Interviewer: The target is a bacterial SUI1 domain-containing protein: MSKGDIIYSSDGSGKNIAKKKKKASYADIVPSETTLKLRIEKKGRGGKSVTVVFELPENPEYFKKLSKSLKSLCGTGGSFKDNQIEIQGDQREKIRPHLEKLGFIVKG

The starting antibody Fv, numbered sequentially along each chain, is: VH: QVQLVESGGGVVRPGRSLRLSCAASGFTVSDHEMNWVRQAPGKGLEWVAYIEHVVGFTYYRDSVKGRFTISRDDSKNTLYLQMNSLRTEDTAVYYCARYNWISIGPRYLYDITDVWGLGTTVTVSS VL: DIVMTQSPLSLSVTPGEPASISCRSSQSLSYTGIGNTLDWYLQKPGHSPQLLIYLGSKRFSGVPDRFSGSGSGTEYTLKISRVEAEDVGVYYCMQSRRQKLTFGQGTKLEIK

Computed backbone of the complex, before any changes:
Amino acid sequence: MSKGDIIYSSDGSGKNIAKKKKKASYADIVPSETTLKLRIEKKGRGGKSVTVVFELPENPEYFKKLSKSLKSLCGTGGSFKDNQIEIQGDQREKIRPHLEKLGFIVKG
Amino acid sequence: QVQLVESGGGVVRPGRSLRLSCAASGFTVSDHEMNWVRQAPGKGLEWVAYIEHVVGFTYYRDSVKGRFTISRDDSKNTLYLQMNSLRTEDTAVYYCARYNWISIGPRYLYDITDVWGLGTTVTVSS
Amino acid sequence: DIVMTQSPLSLSVTPGEPASISCRSSQSLSYTGIGNTLDWYLQKPGHSPQLLIYLGSKRFSGVPDRFSGSGSGTEYTLKISRVEAEDVGVYYCMQSRRQKLTFGQGTKLEIK
Repeated sequence: MSKGDIIYSSDGSGKNIAKKKKKASYADIVPSETTLKLRIEKKGRGGKSVTVVFELPENPEYFKKLSKSLKSLCGTGGSFKDNQIEIQGDQREKIRPHLEKLGFIVKG
Repeated sequence: QVQLVESGGGVVRPGRSLRLSCAASGFTVSDHEMNWVRQAPGKGLEWVAYIEHVVGFTYYRDSVKGRFTISRDDSKNTLYLQMNSLRTEDTAVYYCARYNWISIGPRYLYDITDVWGLGTTVTVSS
Repeated sequence: DIVMTQSPLSLSVTPGEPASISCRSSQSLSYTGIGNTLDWYLQKPGHSPQLLIYLGSKRFSGVPDRFSGSGSGTEYTLKISRVEAEDVGVYYCMQSRRQKLTFGQGTKLEIK
């Protein structure tokens, strides 16, 4: 079995069903070797600004945690979905220095 | 009224382990990013480890990565440094230190290290 | 990693006279919007470090105005306009541009 994988059946009585994949399937994130990109989007709900951190390496556990840290940093809501982090508002001035201090290369 | 008090230092042989504690009073440790900084006898200050306050991302200086673990226990308002596989070059006074975010204009933040503990001494010798 | 270099490593000063301590970084510490990500500490004999100056030039709460910081980019200076007996100790610069914090070697200030 791959490390830490467990898969459950559709009725919750699973035995060898997935999968919930575990961290062992993804490369560790090394900030100094990682480029993250920022952009602003206008979302259709009244055109609100959203800061998007995108082109993330594939490590959902890491970036879900990073999204929580960025929400706290900015004092606002956000989400992790589609391998992107979204933070409500234009938060680039808080997010970029924070990510760069942690060692990431940040473009946008 | 804000204070950090380290404990758990001592004299140990190389290869052994120690756990340092940093008890906080006057503030909630989980509201702040925290650091460990050390100072070898007669030498300068050297950053060791960092813990982020929300989900606990950690960063380590390269020479301790894999051997040291920073953590905290929010119910005890205490920061820890677990030091495994100790080496003679780890001999130092260890300080815990608190980050505090300050606002720079309307949109920027900057961390200052505004509170340092009293220090606890670790000696690693044969 | 950002290397911090202080000079001089020791100073012996007559009370009432000025003192100046230099700090050089291997990379620029200036960040548009935030400022100079360079802080100064004093460690008095037998004590833990205490913050003096942050962002290159801003005095921390309770720090006397005889302490001042200046500089930008890779070169920074801490000045004491008139040294007093309680200023004895070791002065450190520290960069906060990267979370892998690095300090200068320290400058020991003594009274003649």

Designer: All structures and changes in binding here are predictions, not measurements.

Interviewer: What does H:Y99E do, in the heavy chain's CDR-H3?

Designer: H:Tyr99 only grazes the target's Lys101, and predicted binding is about the same after the mutation. The pose shifts, but glutamate also just grazes that lysine, forming no salt bridge. The start remains the parent sequence.

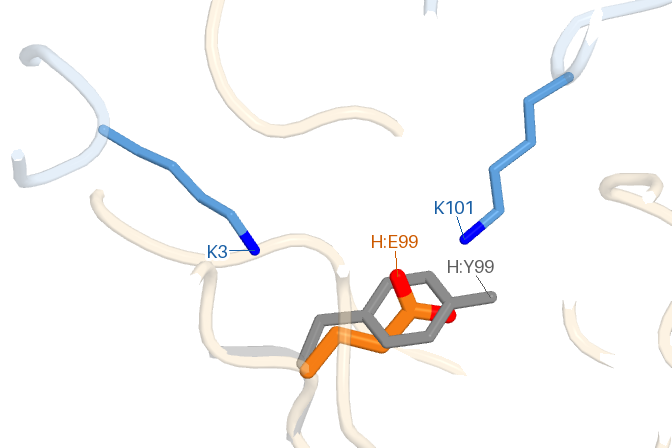
H:Y99E near target Lys3 and Lys101, with the old side chain gray, the new one orange and target residues (written without a prefix) blue. Here and below, any dashes link polar atoms that lie close in one sampled model; the discussion ignores those that don't recur across predictions.

Interviewer: And H:W101R, in the same loop?

Designer: H:Tryp101 rests against Leu73 in a target helix. The variant is predicted to bind far better and becomes the parent sequence. Arginine touches the same leucine, so the contacts don't explain the gain.

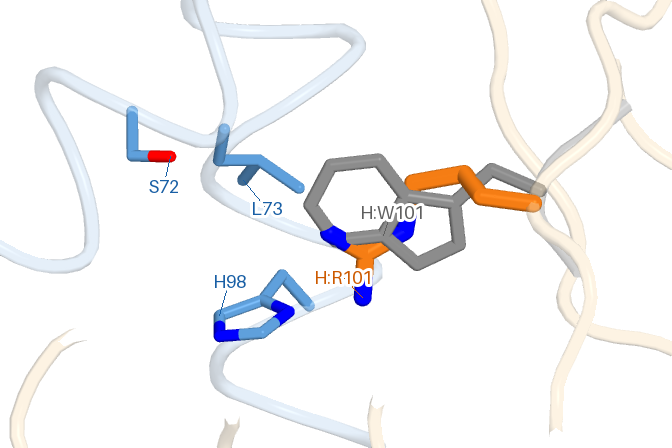
H:W101R beside target Ser72, Leu73 and His98.

Interviewer: What about L:S96E, in the light chain's CDR-L3?

Designer: L:Ser96 hydrogen-bonds to target Lys101. The mutation ranks lower. Despite its complementary charge, glutamate hardly reaches the lysine. The pose shifts and L:Tyr31 loses its contacts with target Pro97 and Glu100, suggesting a poor fit.

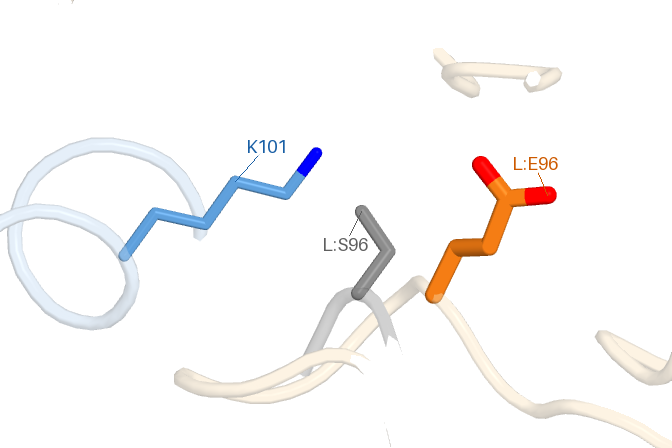
L:S96E beside target Lys101.

Interviewer: How does H:V54I/H:F57W/H:R107P fare?

Designer: In CDR-H2, H:Val54 meets target Lys68, Ser69 and Ser72, while H:Phe57 covers Tyr62, Lys65 and Leu66. In CDR-H3, H:Arg107 forms a salt bridge with target Glu93. Predicted binding is far weaker. Isoleucine loses Ser69, tryptophan keeps the same partners, and proline touches Glu93 and Lys94 but cannot pair charges. The lost bridge may matter, though no mutation is isolated.

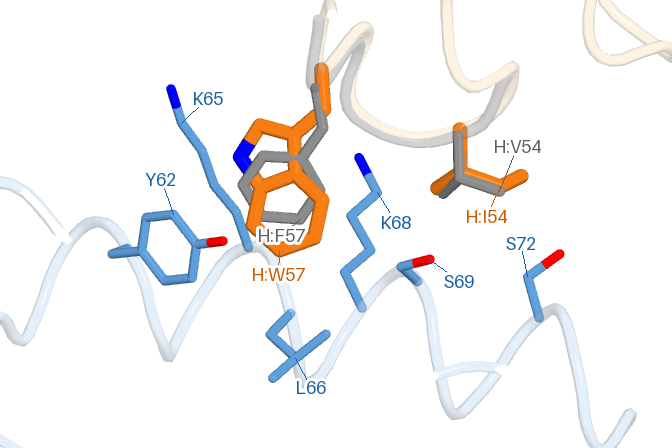
H:V54I/H:F57W against target Tyr62, Lys65, Leu66, Lys68, Ser69 and Ser72.

Interviewer: And H:V54N/H:Y108T?

Designer: H:Val54 sits on that helical patch, and H:Tyr108 leans against target Glu93. This pair ranks far lower. Asparagine retains only Ser72, threonine makes no lasting contact, and in the shifted pose H:Arg101 and H:Leu109 leave target Leu73. A more polar residue at one site and a shorter one at the other probably loosen the packing.

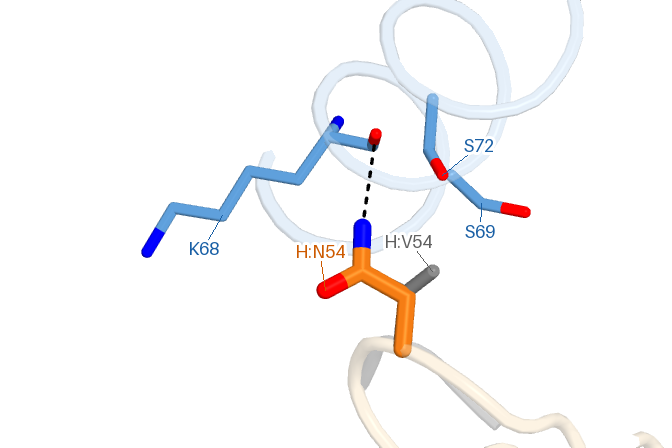
H:V54N beside target Lys68, Ser69 and Ser72.

Interviewer: What does H:Y108R do alone?

Designer: It replaces the ring lying against target Glu93, and is predicted to bind worse. Arginine merely brushes Glu93 and Lys94, and H:Arg107 loses its packing against Glu93. The flat ring seems more useful here than another positive charge.

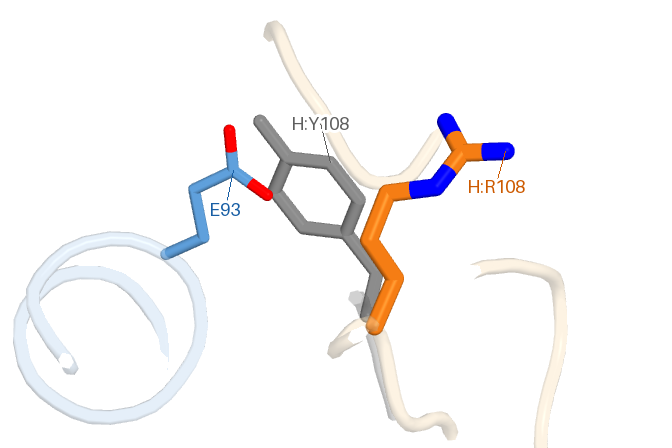
H:Y108R beside target Glu93.

Interviewer: What happens with H:Y59K/H:R101S?

Designer: H:Tyr59 contacts target Pro31 and Leu102, and H:Arg101 contacts Leu73. Predicted binding is weaker. Lysine only skims target Lys101, Leu102 and Gly103, and serine has no stable partner. H:Glu33 gains a salt bridge to Lys101, but L:Arg97 and L:Arg98 lose their bonds to target Glu100. Reduced cover of the target's leucines may contribute.

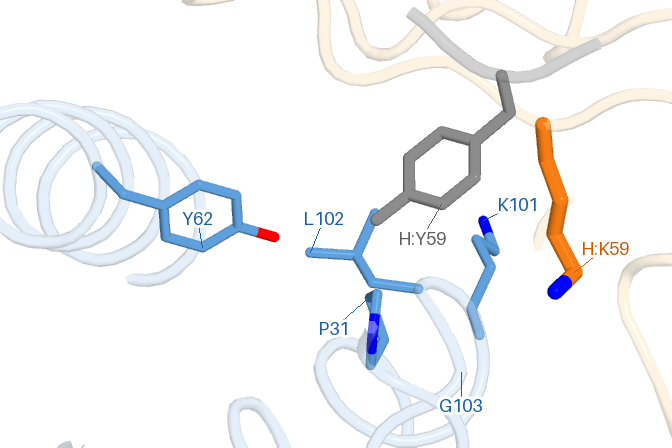
H:Y59K near target Pro31, Tyr62, Lys101, Leu102 and Gly103.

Interviewer: And with H:F57L/H:R101Q?

Designer: H:Phe57 lies across target Tyr62, Lys65 and Leu66, with H:Arg101 on Leu73. The design ranks far lower. Leucine keeps the ring's partners, while glutamine scarcely reaches Leu73. Losing the aromatic surface, arginine's reach, or both could be responsible.

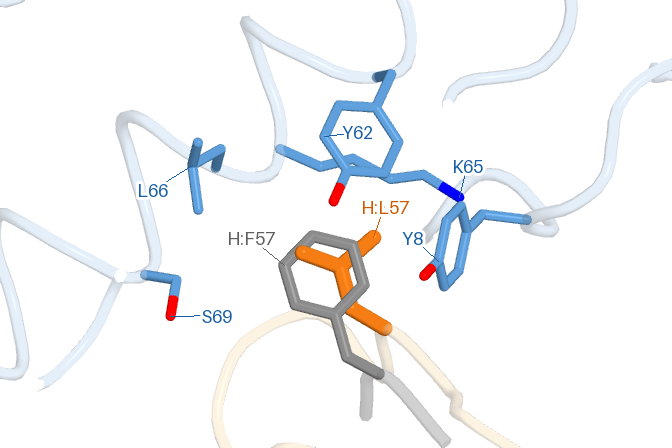
H:F57L among target Tyr8, Tyr62, Lys65, Leu66 and Ser69.

Interviewer: How about H:Y50M/H:Y59W/L:S96W?

Designer: Both tyrosines touch target Leu102, H:Tyr59 also meets Pro31, and L:Ser96 bonds to Lys101. The combination is predicted to bind far worse. Methionine contacts Lys101 instead. H:Trp59 gives up Pro31, meets His98, Lys101 and Leu102, and bonds to the Lys101 backbone, while L:Trp96 finds no steady partner. The bulky rings may fit poorly despite the new contacts.

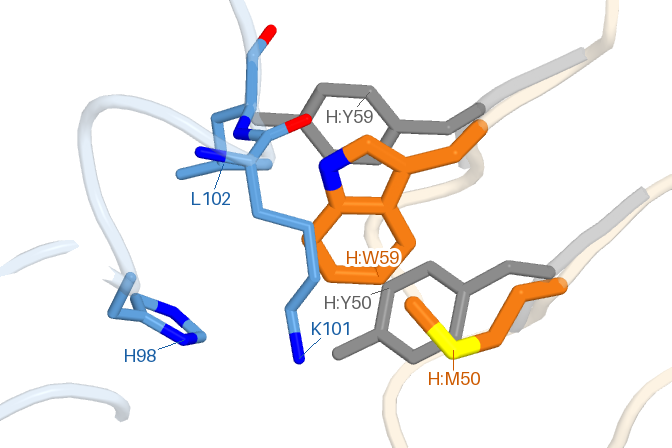
H:Y50M/H:Y59W beside target His98, Lys101 and Leu102.

Interviewer: What comes of L:T37Y/L:Q99V?

Designer: L:Thr37 has no lasting target contact, while L:Gln99 lies against target Lys101, their backbones hydrogen-bonded. The pair ranks higher and joins H:W101R in the parent sequence. Tyrosine brushes target Pro97, and valine keeps the Lys101 contacts while adding Leu102. That nonpolar contact may outweigh the hydrogen bonds lost by L:Tyr31, L:Ser96 and L:Arg98, but neither mutation can be credited alone.

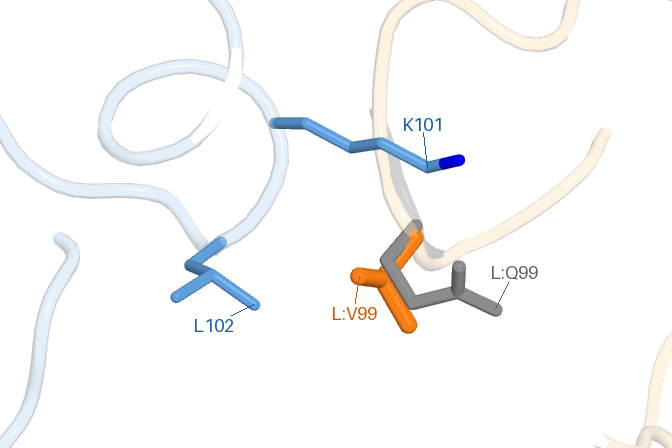
L:Q99V beside target Lys101 and Leu102.

Interviewer: And H:Y108R/L:S96P on that background?

Designer: H:Tyr108 now both touches and hydrogen-bonds to target Glu93, whereas L:Ser96 only grazes Lys101. Predicted binding is essentially unchanged, so the parent sequence stays. Arginine hardly meets Glu93 and proline makes no stable contact. L:Tyr31 regains its bond to target Glu100, perhaps offsetting the lost ring.

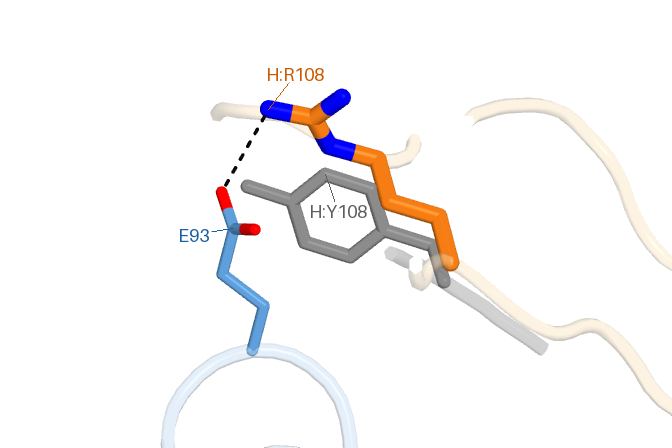
H:Y108R near target Glu93.

Interviewer: What does H:E52K/H:V55A/H:Y99D give?

Designer: H:Glu52 hydrogen-bonds to target Ser69, H:Val55 nestles against Lys65 and Lys68, and H:Tyr99 skims Lys101. This round gives far weaker predicted binding. The pose shifts, with the new lysine near the like-charged target Lys42, alanine out of contact, and aspartate paired with target Arg45. Charge repulsion and a loosened CDR-H2 are plausible causes.

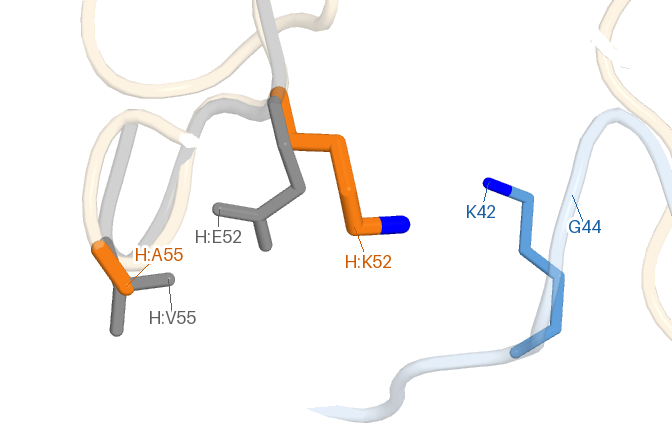
H:E52K/H:V55A near target Lys42 and Gly44.

Interviewer: What about H:Y99L/H:R101K?

Designer: H:Tyr99 lightly touches target Lys101, and H:Arg101 rests on Leu73. The variant ranks about level and is not kept. The pose shifts and leucine has no steady partner, but lysine still meets Leu73. Either long, positive side chain may serve there.

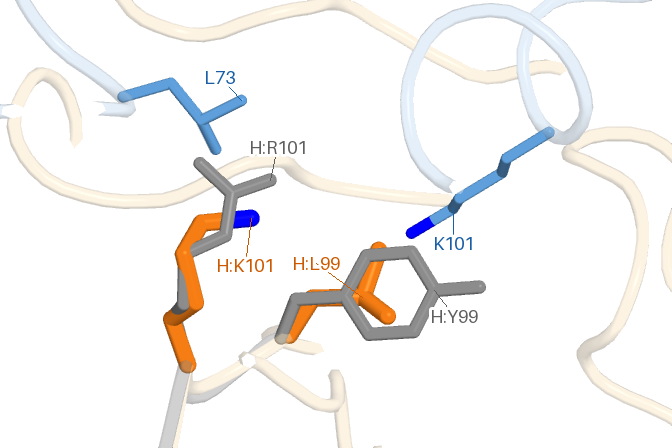
H:Y99L/H:R101K beside target Leu73 and Lys101.

Interviewer: And H:E33D/H:Y99E/L:R98Y?

Designer: H:Glu33 has no stable contact, H:Tyr99 grazes target Lys101, and L:Arg98 grazes Glu100 and Lys101. Predicted binding is stronger, so all three are kept. H:Glu99 now forms a salt bridge with Lys101, which H:Asp33 brushes, and L:Tyr98 settles against Glu100. The acids may offset H:Arg101, now close to that lysine. H:Y99E alone made little difference earlier, so any benefit from it probably depends on its surroundings.

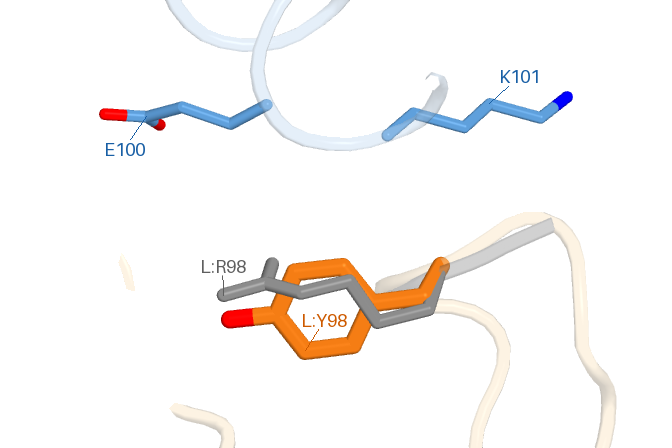
L:R98Y beside target Glu100 and Lys101.

Interviewer: Which design ranks highest overall?

Designer: The one carrying H:E33D/H:Y99E/H:W101R/L:T37Y/L:R98Y/L:Q99V, which is predicted to bind far better than the start: VH: QVQLVESGGGVVRPGRSLRLSCAASGFTVSDHDMNWVRQAPGKGLEWVAYIEHVVGFTYYRDSVKGRFTISRDDSKNTLYLQMNSLRTEDTAVYYCARENRISIGPRYLYDITDVWGLGTTVTVSS VL: DIVMTQSPLSLSVTPGEPASISCRSSQSLSYTGIGNYLDWYLQKPGHSPQLLIYLGSKRFSGVPDRFSGSGSGTEYTLKISRVEAEDVGVYYCMQSRYVKLTFGQGTKLEIK

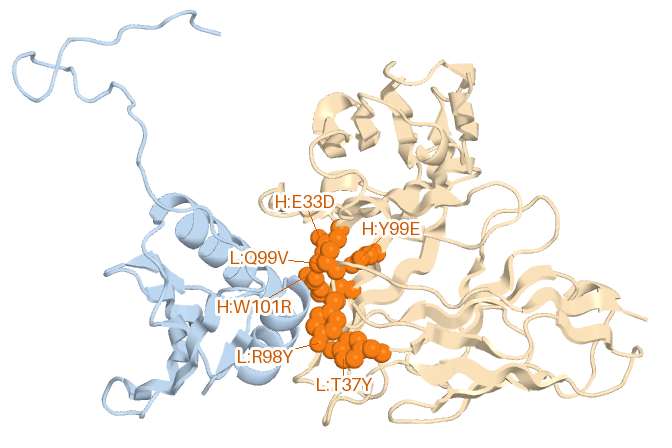
The final complex, with the target pale blue, the binder pale orange and side chains that differ from the start as orange spheres.

Interviewer: What does this target want from a binder?

Designer: The predictions favor a long, positive side chain against target Leu73, with H:Arg101 giving the clearest single gain. Along the helix from Tyr62 to Ser72, they favor keeping the hydrogen-bonding H:Glu52, the compact, nonpolar H:Val54 and H:Val55, and the aromatic H:Phe57. Target Glu93 suits the charge of H:Arg107 and the ring of H:Tyr108, while H:Leu109 covers Leu73 and Lys94, and L:Tyr31 and L:Ile34 cover Pro97.

Target Lys101 takes the acids H:Glu99 and H:Asp111, Glu100 takes L:Arg97 and L:Tyr98, and Leu102 takes the nonpolar surfaces of H:Tyr59 and L:Val99.

The predictions disfavor glutamate in place of L:Ser96. They also disfavor swapping the CDR-H2 aromatics, making its valines smaller or polar, reversing the charge of H:Glu52 and removing H:Arg107, though those cautions rest on combined mutations.